Mutating a minibinder against a Bacillota transglycosylase

The target is a transglycosylase from Bacillota, or possibly one domain of it: MKNTYCDKCKKGFIVEVKSEQLEGNIERVYFTCPHCGEDYTSYYTNVLVQIKQRKVRELAEKFEKERNPLKAEKIFKQYQKAKKTVGEEMEKLRKRIQASTN

The starting binder has this sequence: MVRYFALRIKNGVGLIVYDEDGRDVLMAVLYKDGRPRIMSPEEVEKLDYEVLDEGEMPESHASRLAREILMGYIPSPRVLVQEVRELLSQ

Co-folded model of the target and the binder:
Amino acid sequence: MKNTYCDKCKKGFIVEVKSEQLEGNIERVYFTCPHCGEDYTSYYTNVLVQIKQRKVRELAEKFEKERNPLKAEKIFKQYQKAKKTVGEEMEKLRKRIQASTN
Amino acid sequence: MVRYFALRIKNGVGLIVYDEDGRDVLMAVLYKDGRPRIMSPEEVEKLDYEVLDEGEMPESHASRLAREILMGYIPSPRVLVQEVRELLSQ
Repeated sequence: MKNTYCDKCKKGFIVEVKSEQLEGNIERVYFTCPHCGEDYTSYYTNVLVQIKQRKVRELAEKFEKERNPLKAEKIFKQYQKAKKTVGEEMEKLRKRIQASTN
Repeated sequence: MVRYFALRIKNGVGLIVYDEDGRDVLMAVLYKDGRPRIMSPEEVEKLDYEVLDEGEMPESHASRLAREILMGYIPSPRVLVQEVRELLSQ
């Protein structure tokens, strides 16, 4: 079994996620190919992203507890919107960091 | 297209994704006791689970589900089932 392939050496491996702190209270979440040592960034995060992720998790819990199907549907729509907002913020962060390293 | 299995496990959820032929595991993740984890081959073979839903979906959808489970966005069977339904309706 494998859960990814290394782009450099073409060998499969199971990802072990690591993190490091960057300037500006940004955290890089990454993994390394155990065969060739190639470094791969999974994503970047910061406090703002994490606050928005907490909102997603709160809405998931609210949906789980809501028994009224109409109210549950509204909560699930809020959950989907909150996930989209996190994705947009994470993409904005990724682009900012990649622009600063060019 | 990939084959997916959306799982109920003790105190959590999981997702196992196989290639189109059902031979190779492409992704295997779980969220148990409030903690996400990528499953090892031994865990996939030994996992005690109930299948909530199974079928085929685009690999991009399966990857999104796996990522969302690892982020803790899908903490329960009810959320997982609903998210799968939403993805398949797109």

All structures and binding outcomes described here come from computation, and none has been measured.

The first mutant changes binder tyrosine 73 to leucine, and the modelled interaction gets weaker than in the starting design, which remains the template until a mutant improves on it. From a loop, Tyr73 hydrogen bonds to target Gln53 and lies against Gln53, Val56 and Lys83. Leucine keeps a backbone hydrogen bond to target Tyr79, but rests on Lys83 and Val86 as the binder shifts. The ring and its hydroxyl probably help set the binder's position.

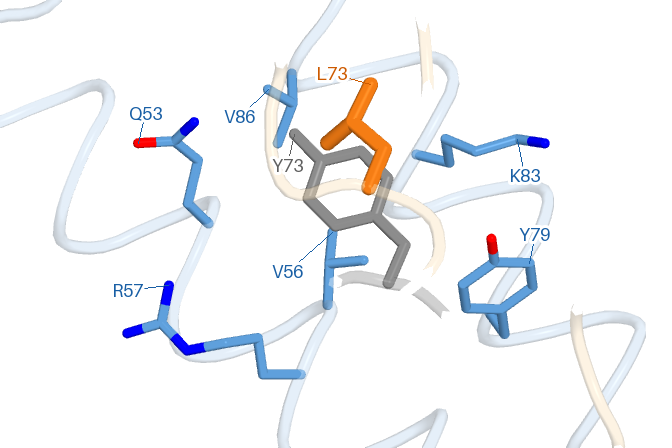
Tyrosine 73 to leucine, with the old side chain gray, the new one orange, and target residues including Gln53, Val56 and Lys83 blue. Throughout, dashed lines are the polar contacts of just the one model drawn; only those that persist from model to model count as bonds in the text.

Changing arginine 78 to lysine, in the binder's third helix, leaves the modelled interaction about the same. Arg78 lies along target Phe63 and Glu64 and hydrogen bonds to the backbone of Phe63, Glu64 and Glu66. Lysine preserves all of this except the bond to Glu64, so another long, positive donor seems adequate. The template keeps arginine.

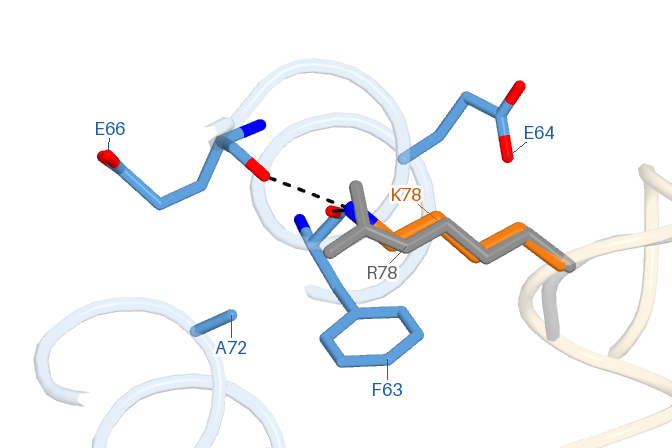
Arginine 78 to lysine, beside target Phe63, Glu64 and Glu66.

With proline 75 to phenylalanine and arginine 78 to glutamine, the modelled interaction gets much weaker. In the template, Pro75 sits in a loop against target Ala60, but the mutant cannot be placed reliably. A bulky ring may crowd that spot, or the shorter, neutral glutamine may serve the target backbone poorly.

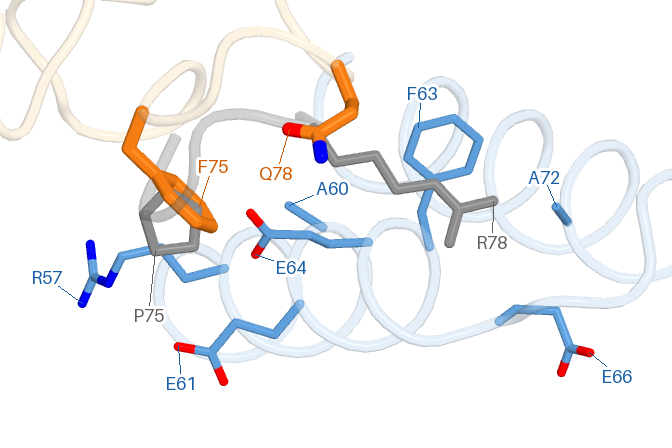
Proline 75 to phenylalanine and arginine 78 to glutamine, near target Ala60, Phe63 and Glu64.

The next mutant combines glutamate 68 to leucine with glutamate 86 to alanine, and its modelled interaction is much weaker. Glu68, in the binder's second helix, forms a salt bridge with target Lys83, while Glu86, in the third, rests on target Phe76. Both replacements only graze the target. Lost charge pairing and lost packing could each contribute.

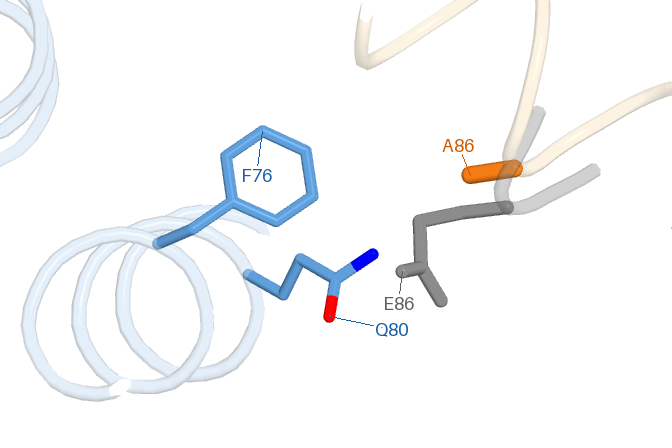
Glutamate 86 to alanine, with target Phe76 and Gln80.

Leucine 26 to arginine, together with alanine 28 to glycine, makes little difference to the modelled interaction. Neither binder loop residue has a lasting contact beforehand, and afterward Arg26 merely brushes target Asn3. These side chains appear too peripheral to matter much, and neither mutation is kept.

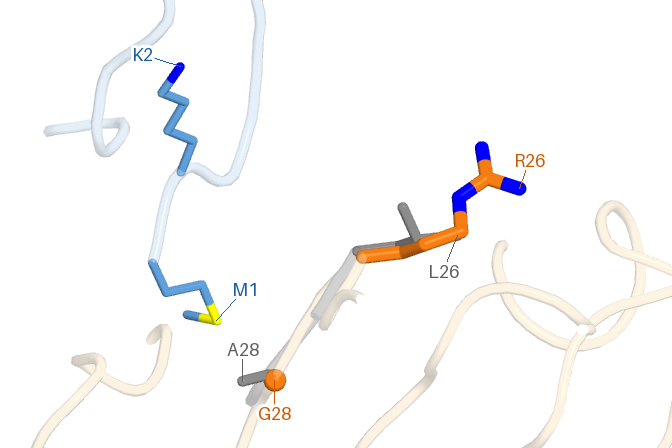
Leucine 26 to arginine and alanine 28 to glycine, near target Met1 and Lys2.

When the mutation is glutamate 83 to phenylalanine, the modelled interaction gets much weaker. From the binder's third helix, Glu83 hydrogen bonds to target Gln80 and forms a salt bridge with target Lys83. Phenylalanine can do neither and only skims target Phe76 and Lys83, apparently gaining too little packing to replace the carboxylate.

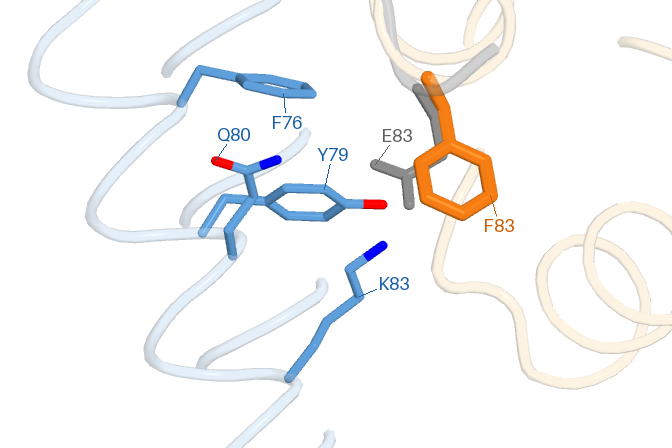
Glutamate 83 to phenylalanine, among target Phe76, Tyr79, Gln80 and Lys83.

Mutating arginine 78 to tyrosine makes the modelled interaction much weaker. The ring still lies on target Phe63 and Glu64, but the hydrogen bonds to the target backbone disappear, and binder Val79 loses contact with target Ala60 and Phe63. Since lysine is tolerated, this site seems to need a flexible, positive side chain that reaches backbone carbonyls.

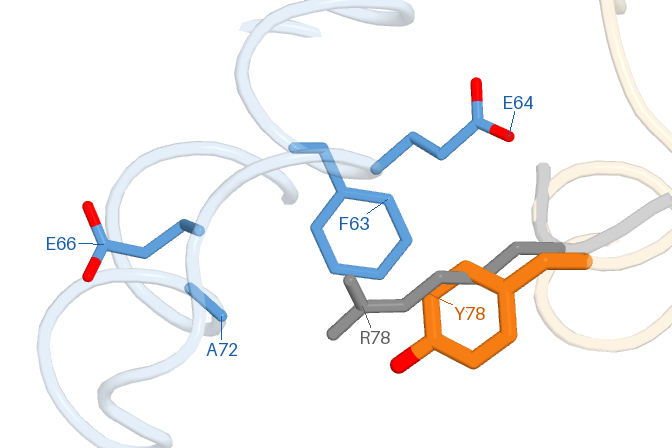
Arginine 78 to tyrosine, beside target Phe63, Glu64 and Glu66.

Glutamine 82 to arginine leaves the modelled interaction essentially unchanged. Either side chain extends from the binder's third helix across target Phe63 and Phe76, and arginine adds a salt bridge to target Glu73. That pair may gain little because both charges are already well satisfied by water. The template retains glutamine.

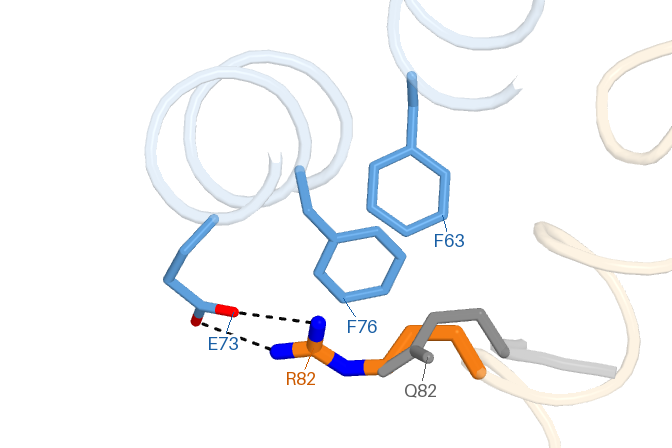
Glutamine 82 to arginine, with target Phe63, Glu73 and Phe76.

Pairing methionine 39 to tryptophan with glutamine 82 to isoleucine gives a much weaker modelled interaction. Binder loop position 39 has no persistent target contact in either form, and Ile82 still meets target Phe63 and Phe76. However, binder Arg78 loses its hold on target Glu64, and binder Val79 leaves target Ala60. The branched isoleucine may disturb the helix's fit, or the tryptophan may act through the binder's fold.

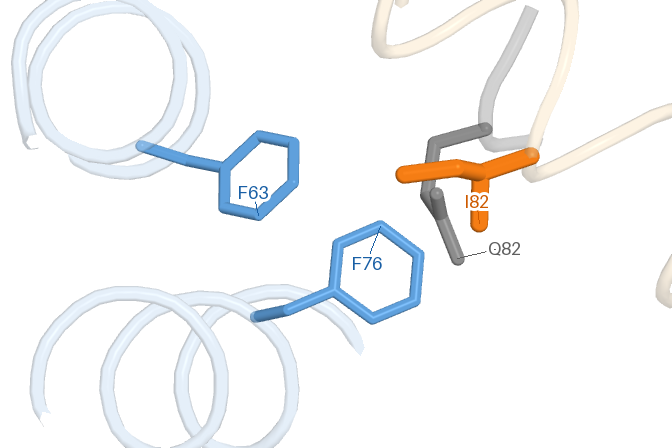
Glutamine 82 to isoleucine, with target Phe63 and Phe76.

After isoleucine 74 to valine and valine 79 to proline, the modelled interaction gets much weaker. In the template, loop residue Ile74 hardly reaches target Tyr79, whereas Val79 nestles among target Ala60, Phe63 and Tyr79. No dependable bound arrangement emerges for the mutant. Proline lacks an amide hydrogen and could distort the third helix, though its effect is not tested alone.

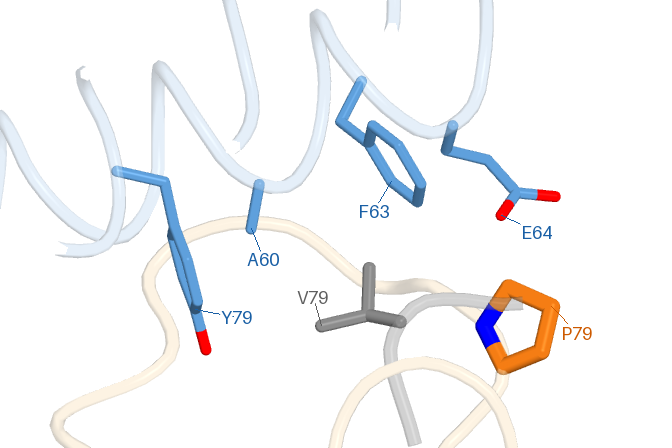
Valine 79 to proline, overlaid on the template's pose near target Ala60, Phe63 and Tyr79.

With methionine 71 to tryptophan, the modelled interaction gets stronger. Met71, in the binder's second helix, touches target Tyr43 and makes a backbone hydrogen bond to Arg57. Tryptophan keeps these contacts, reaches target Met90 and hydrogen bonds to Tyr43, while binder Tyr73 settles against target Tyr79. The broad indole probably covers this largely nonpolar patch more fully. This mutant becomes the template.

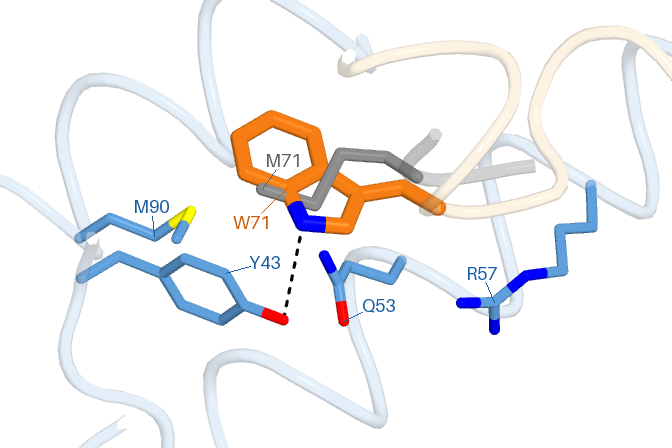
Methionine 71 to tryptophan, among target Tyr43, Gln53, Arg57 and Met90.

Isoleucine 38 to tyrosine plus glutamate 83 to lysine makes the modelled interaction much weaker than in the new template. Ile38, on the binder's fourth strand, ordinarily touches target Met1, but the mutant's placement is too uncertain to assign contacts. Lysine would put a positive charge where Glu83 pairs with target Lys83, so repulsion is plausible, although the tyrosine may also contribute.

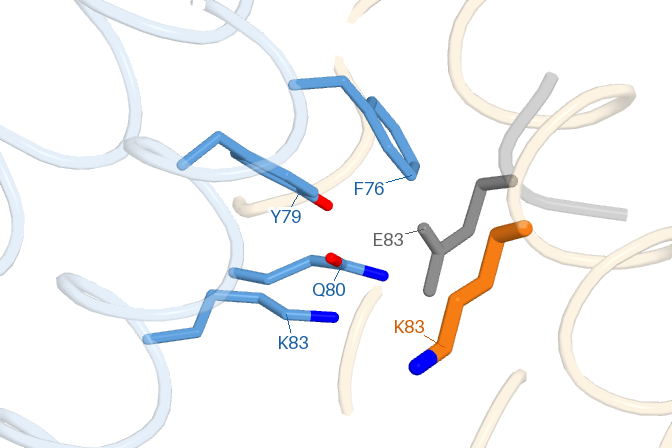
Glutamate 83 to lysine, among target Phe76, Tyr79, Gln80 and Lys83.

A mutant carrying valine 79 to lysine and glutamine 82 to glutamate shows a much weaker modelled interaction. The original binder residues together cover target Ala60, Phe63 and Phe76, and their replacements yield no trustworthy pose. Both mutations bring charge to a nonpolar surface, where the cost of shedding water would probably go unpaid.

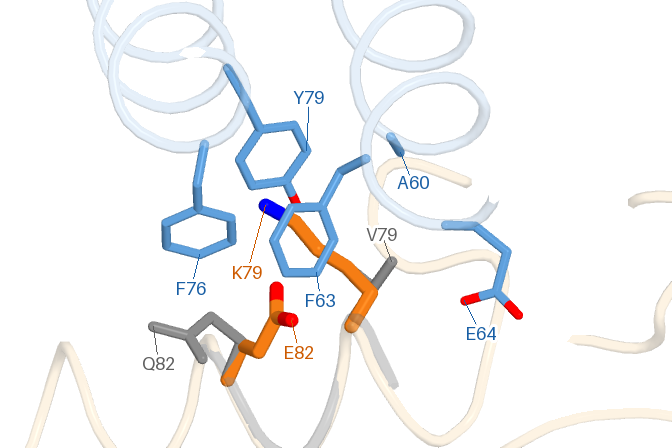
Valine 79 to lysine and glutamine 82 to glutamate, overlaid on the template's pose near target Ala60, Phe63 and Phe76.

When tryptophan 71 to lysine accompanies arginine 78 to lysine, the modelled interaction gets weaker. Binder Lys71 keeps the backbone bond to target Arg57 but gives up Tyr43 and Met90, while binder Lys78 still bonds to the backbone of target Phe63 and Glu66. Because Lys78 alone makes little difference in the starting design, losing the indole is the likelier cause.

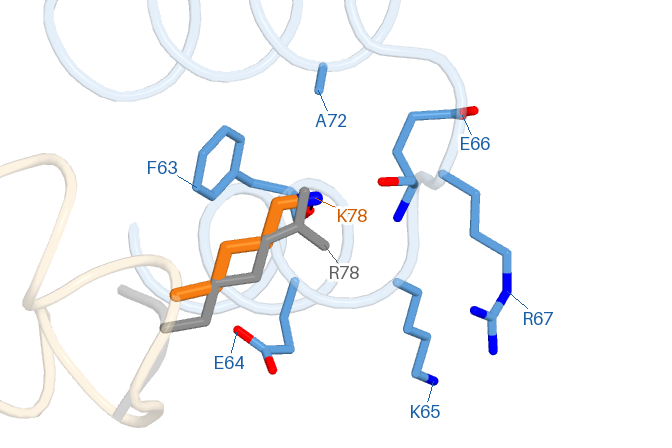
Arginine 78 to lysine, with target Phe63, Glu64, Glu66 and Arg67.

Combining alanine 28 to proline with glutamate 86 to tyrosine makes the modelled interaction stronger. Binder Tyr86 retains the contact with target Phe76 and extends to Gln80, and Pro28 lightly brushes target Met1 and Asn3, where alanine has no stable contact. The aromatic ring may cover the target helix better, and proline may stiffen its loop, but their contributions cannot be separated. Both join Trp71 in the template.

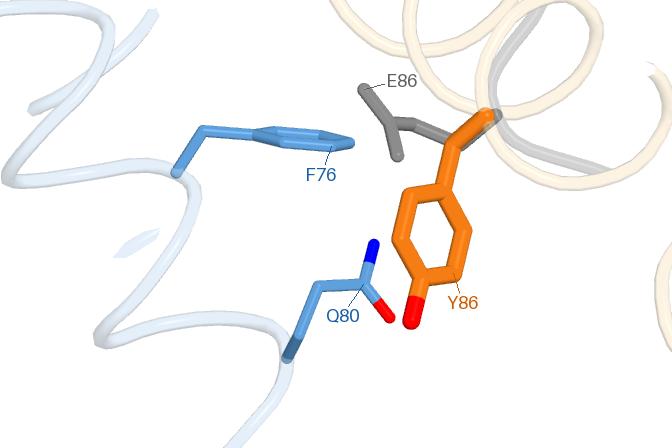
Glutamate 86 to tyrosine, with target Phe76 and Gln80.

Changing isoleucine 74 to leucine leaves the modelled interaction much as it is. Both side chains make only glancing contact with target Tyr79 from the binder loop, so moving the branch point appears to matter little. Isoleucine stays in the template.

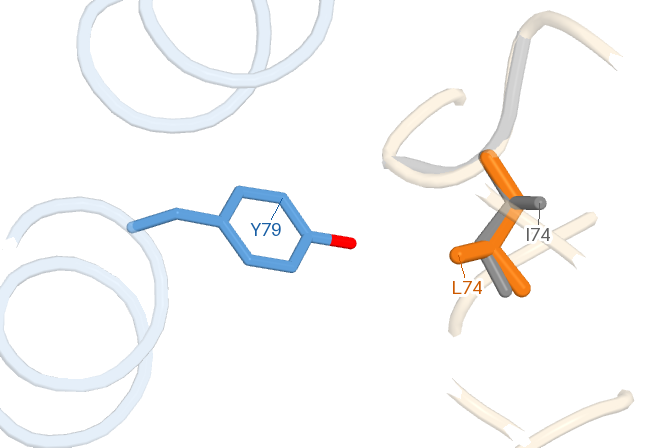
Isoleucine 74 to leucine, beside target Tyr79.

Tyrosine 73 to leucine, now made in the current template, gives a much weaker modelled interaction. Leucine touches target Gln53, Val56, Lys83 and Val86, but loses tyrosine's hydrogen bond to Gln53 and its packing against Tyr79. The binder shifts again, and the backbone bond from its Trp71 moves from target Arg57 to Gln53. In both backgrounds, nonpolar contact alone seems unable to replace tyrosine.

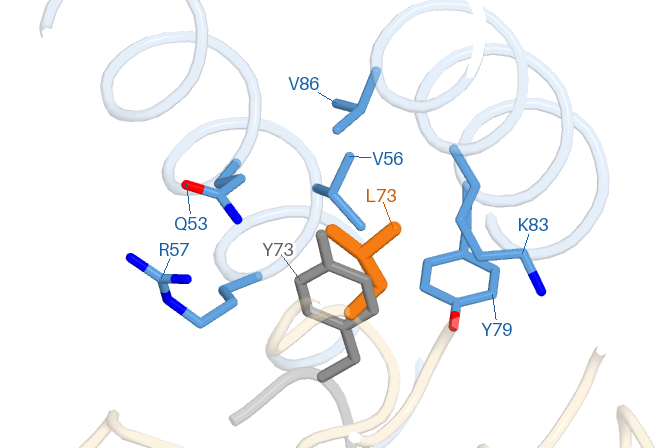
Tyrosine 73 to leucine, among target Gln53, Val56, Tyr79 and Lys83.

With proline 41 to alanine and glutamate 68 to leucine, the modelled interaction gets much weaker. Position 41, in the binder's first helix, loses its contact with target Met1, and Leu68 forfeits the salt bridge to target Lys83. Both mutants containing Leu68 fare badly, which suggests that the bridge matters, although each carries another mutation.

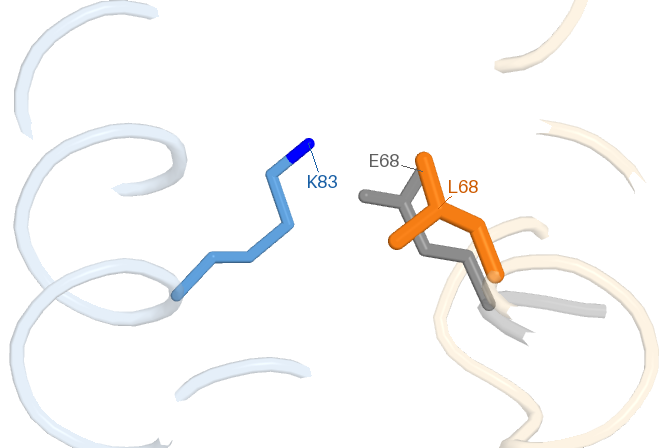
Glutamate 68 to leucine, beside target Lys83.

The best design overall carries alanine 28 to proline, methionine 71 to tryptophan and glutamate 86 to tyrosine: MVRYFALRIKNGVGLIVYDEDGRDVLMPVLYKDGRPRIMSPEEVEKLDYEVLDEGEMPESHASRLAREILWGYIPSPRVLVQEVRYLLSQ

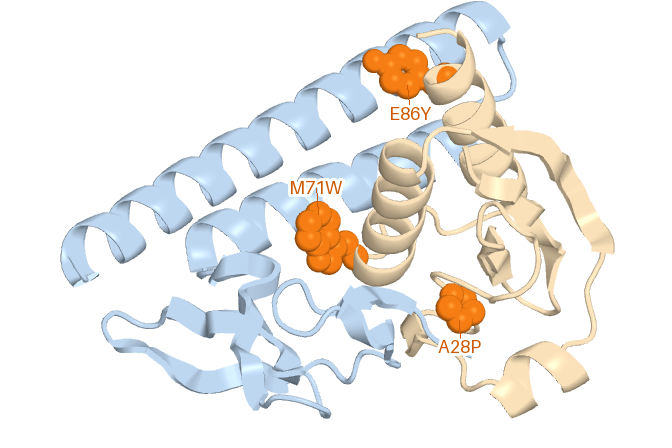
The final complex, with the target pale blue, the binder pale orange and the side chains that differ from the start as orange spheres.

Against this target, the predictions favor aromatic packing supported by well-placed polar groups, mainly on the binder's second and third helices and the loop between them. They favor tryptophan at 71 against target Tyr43 and Met90, and tyrosine at 73 bonding to target Gln53. Tyrosine at 86, over target Phe76 and Gln80, is favored in company with proline at 28. Position 78 suits arginine or lysine, which reach the target backbone, while glutamate at 83, and probably at 68, complements target Lys83. Target Ala60, Phe63 and Phe76 are suitably covered by binder Pro75, Val79 and a long side chain such as glutamine or arginine at 82.

The predictions disfavor leucine at binder position 73, tyrosine at 78 and phenylalanine at 83, each of which sacrifices hydrogen bonding or charge pairing. Less certainly, because the evidence comes from paired mutations, they also argue against leucine at 68, lysine at 71 or 83, a bulky ring at 75, proline or lysine at 79, and isoleucine or glutamate at 82.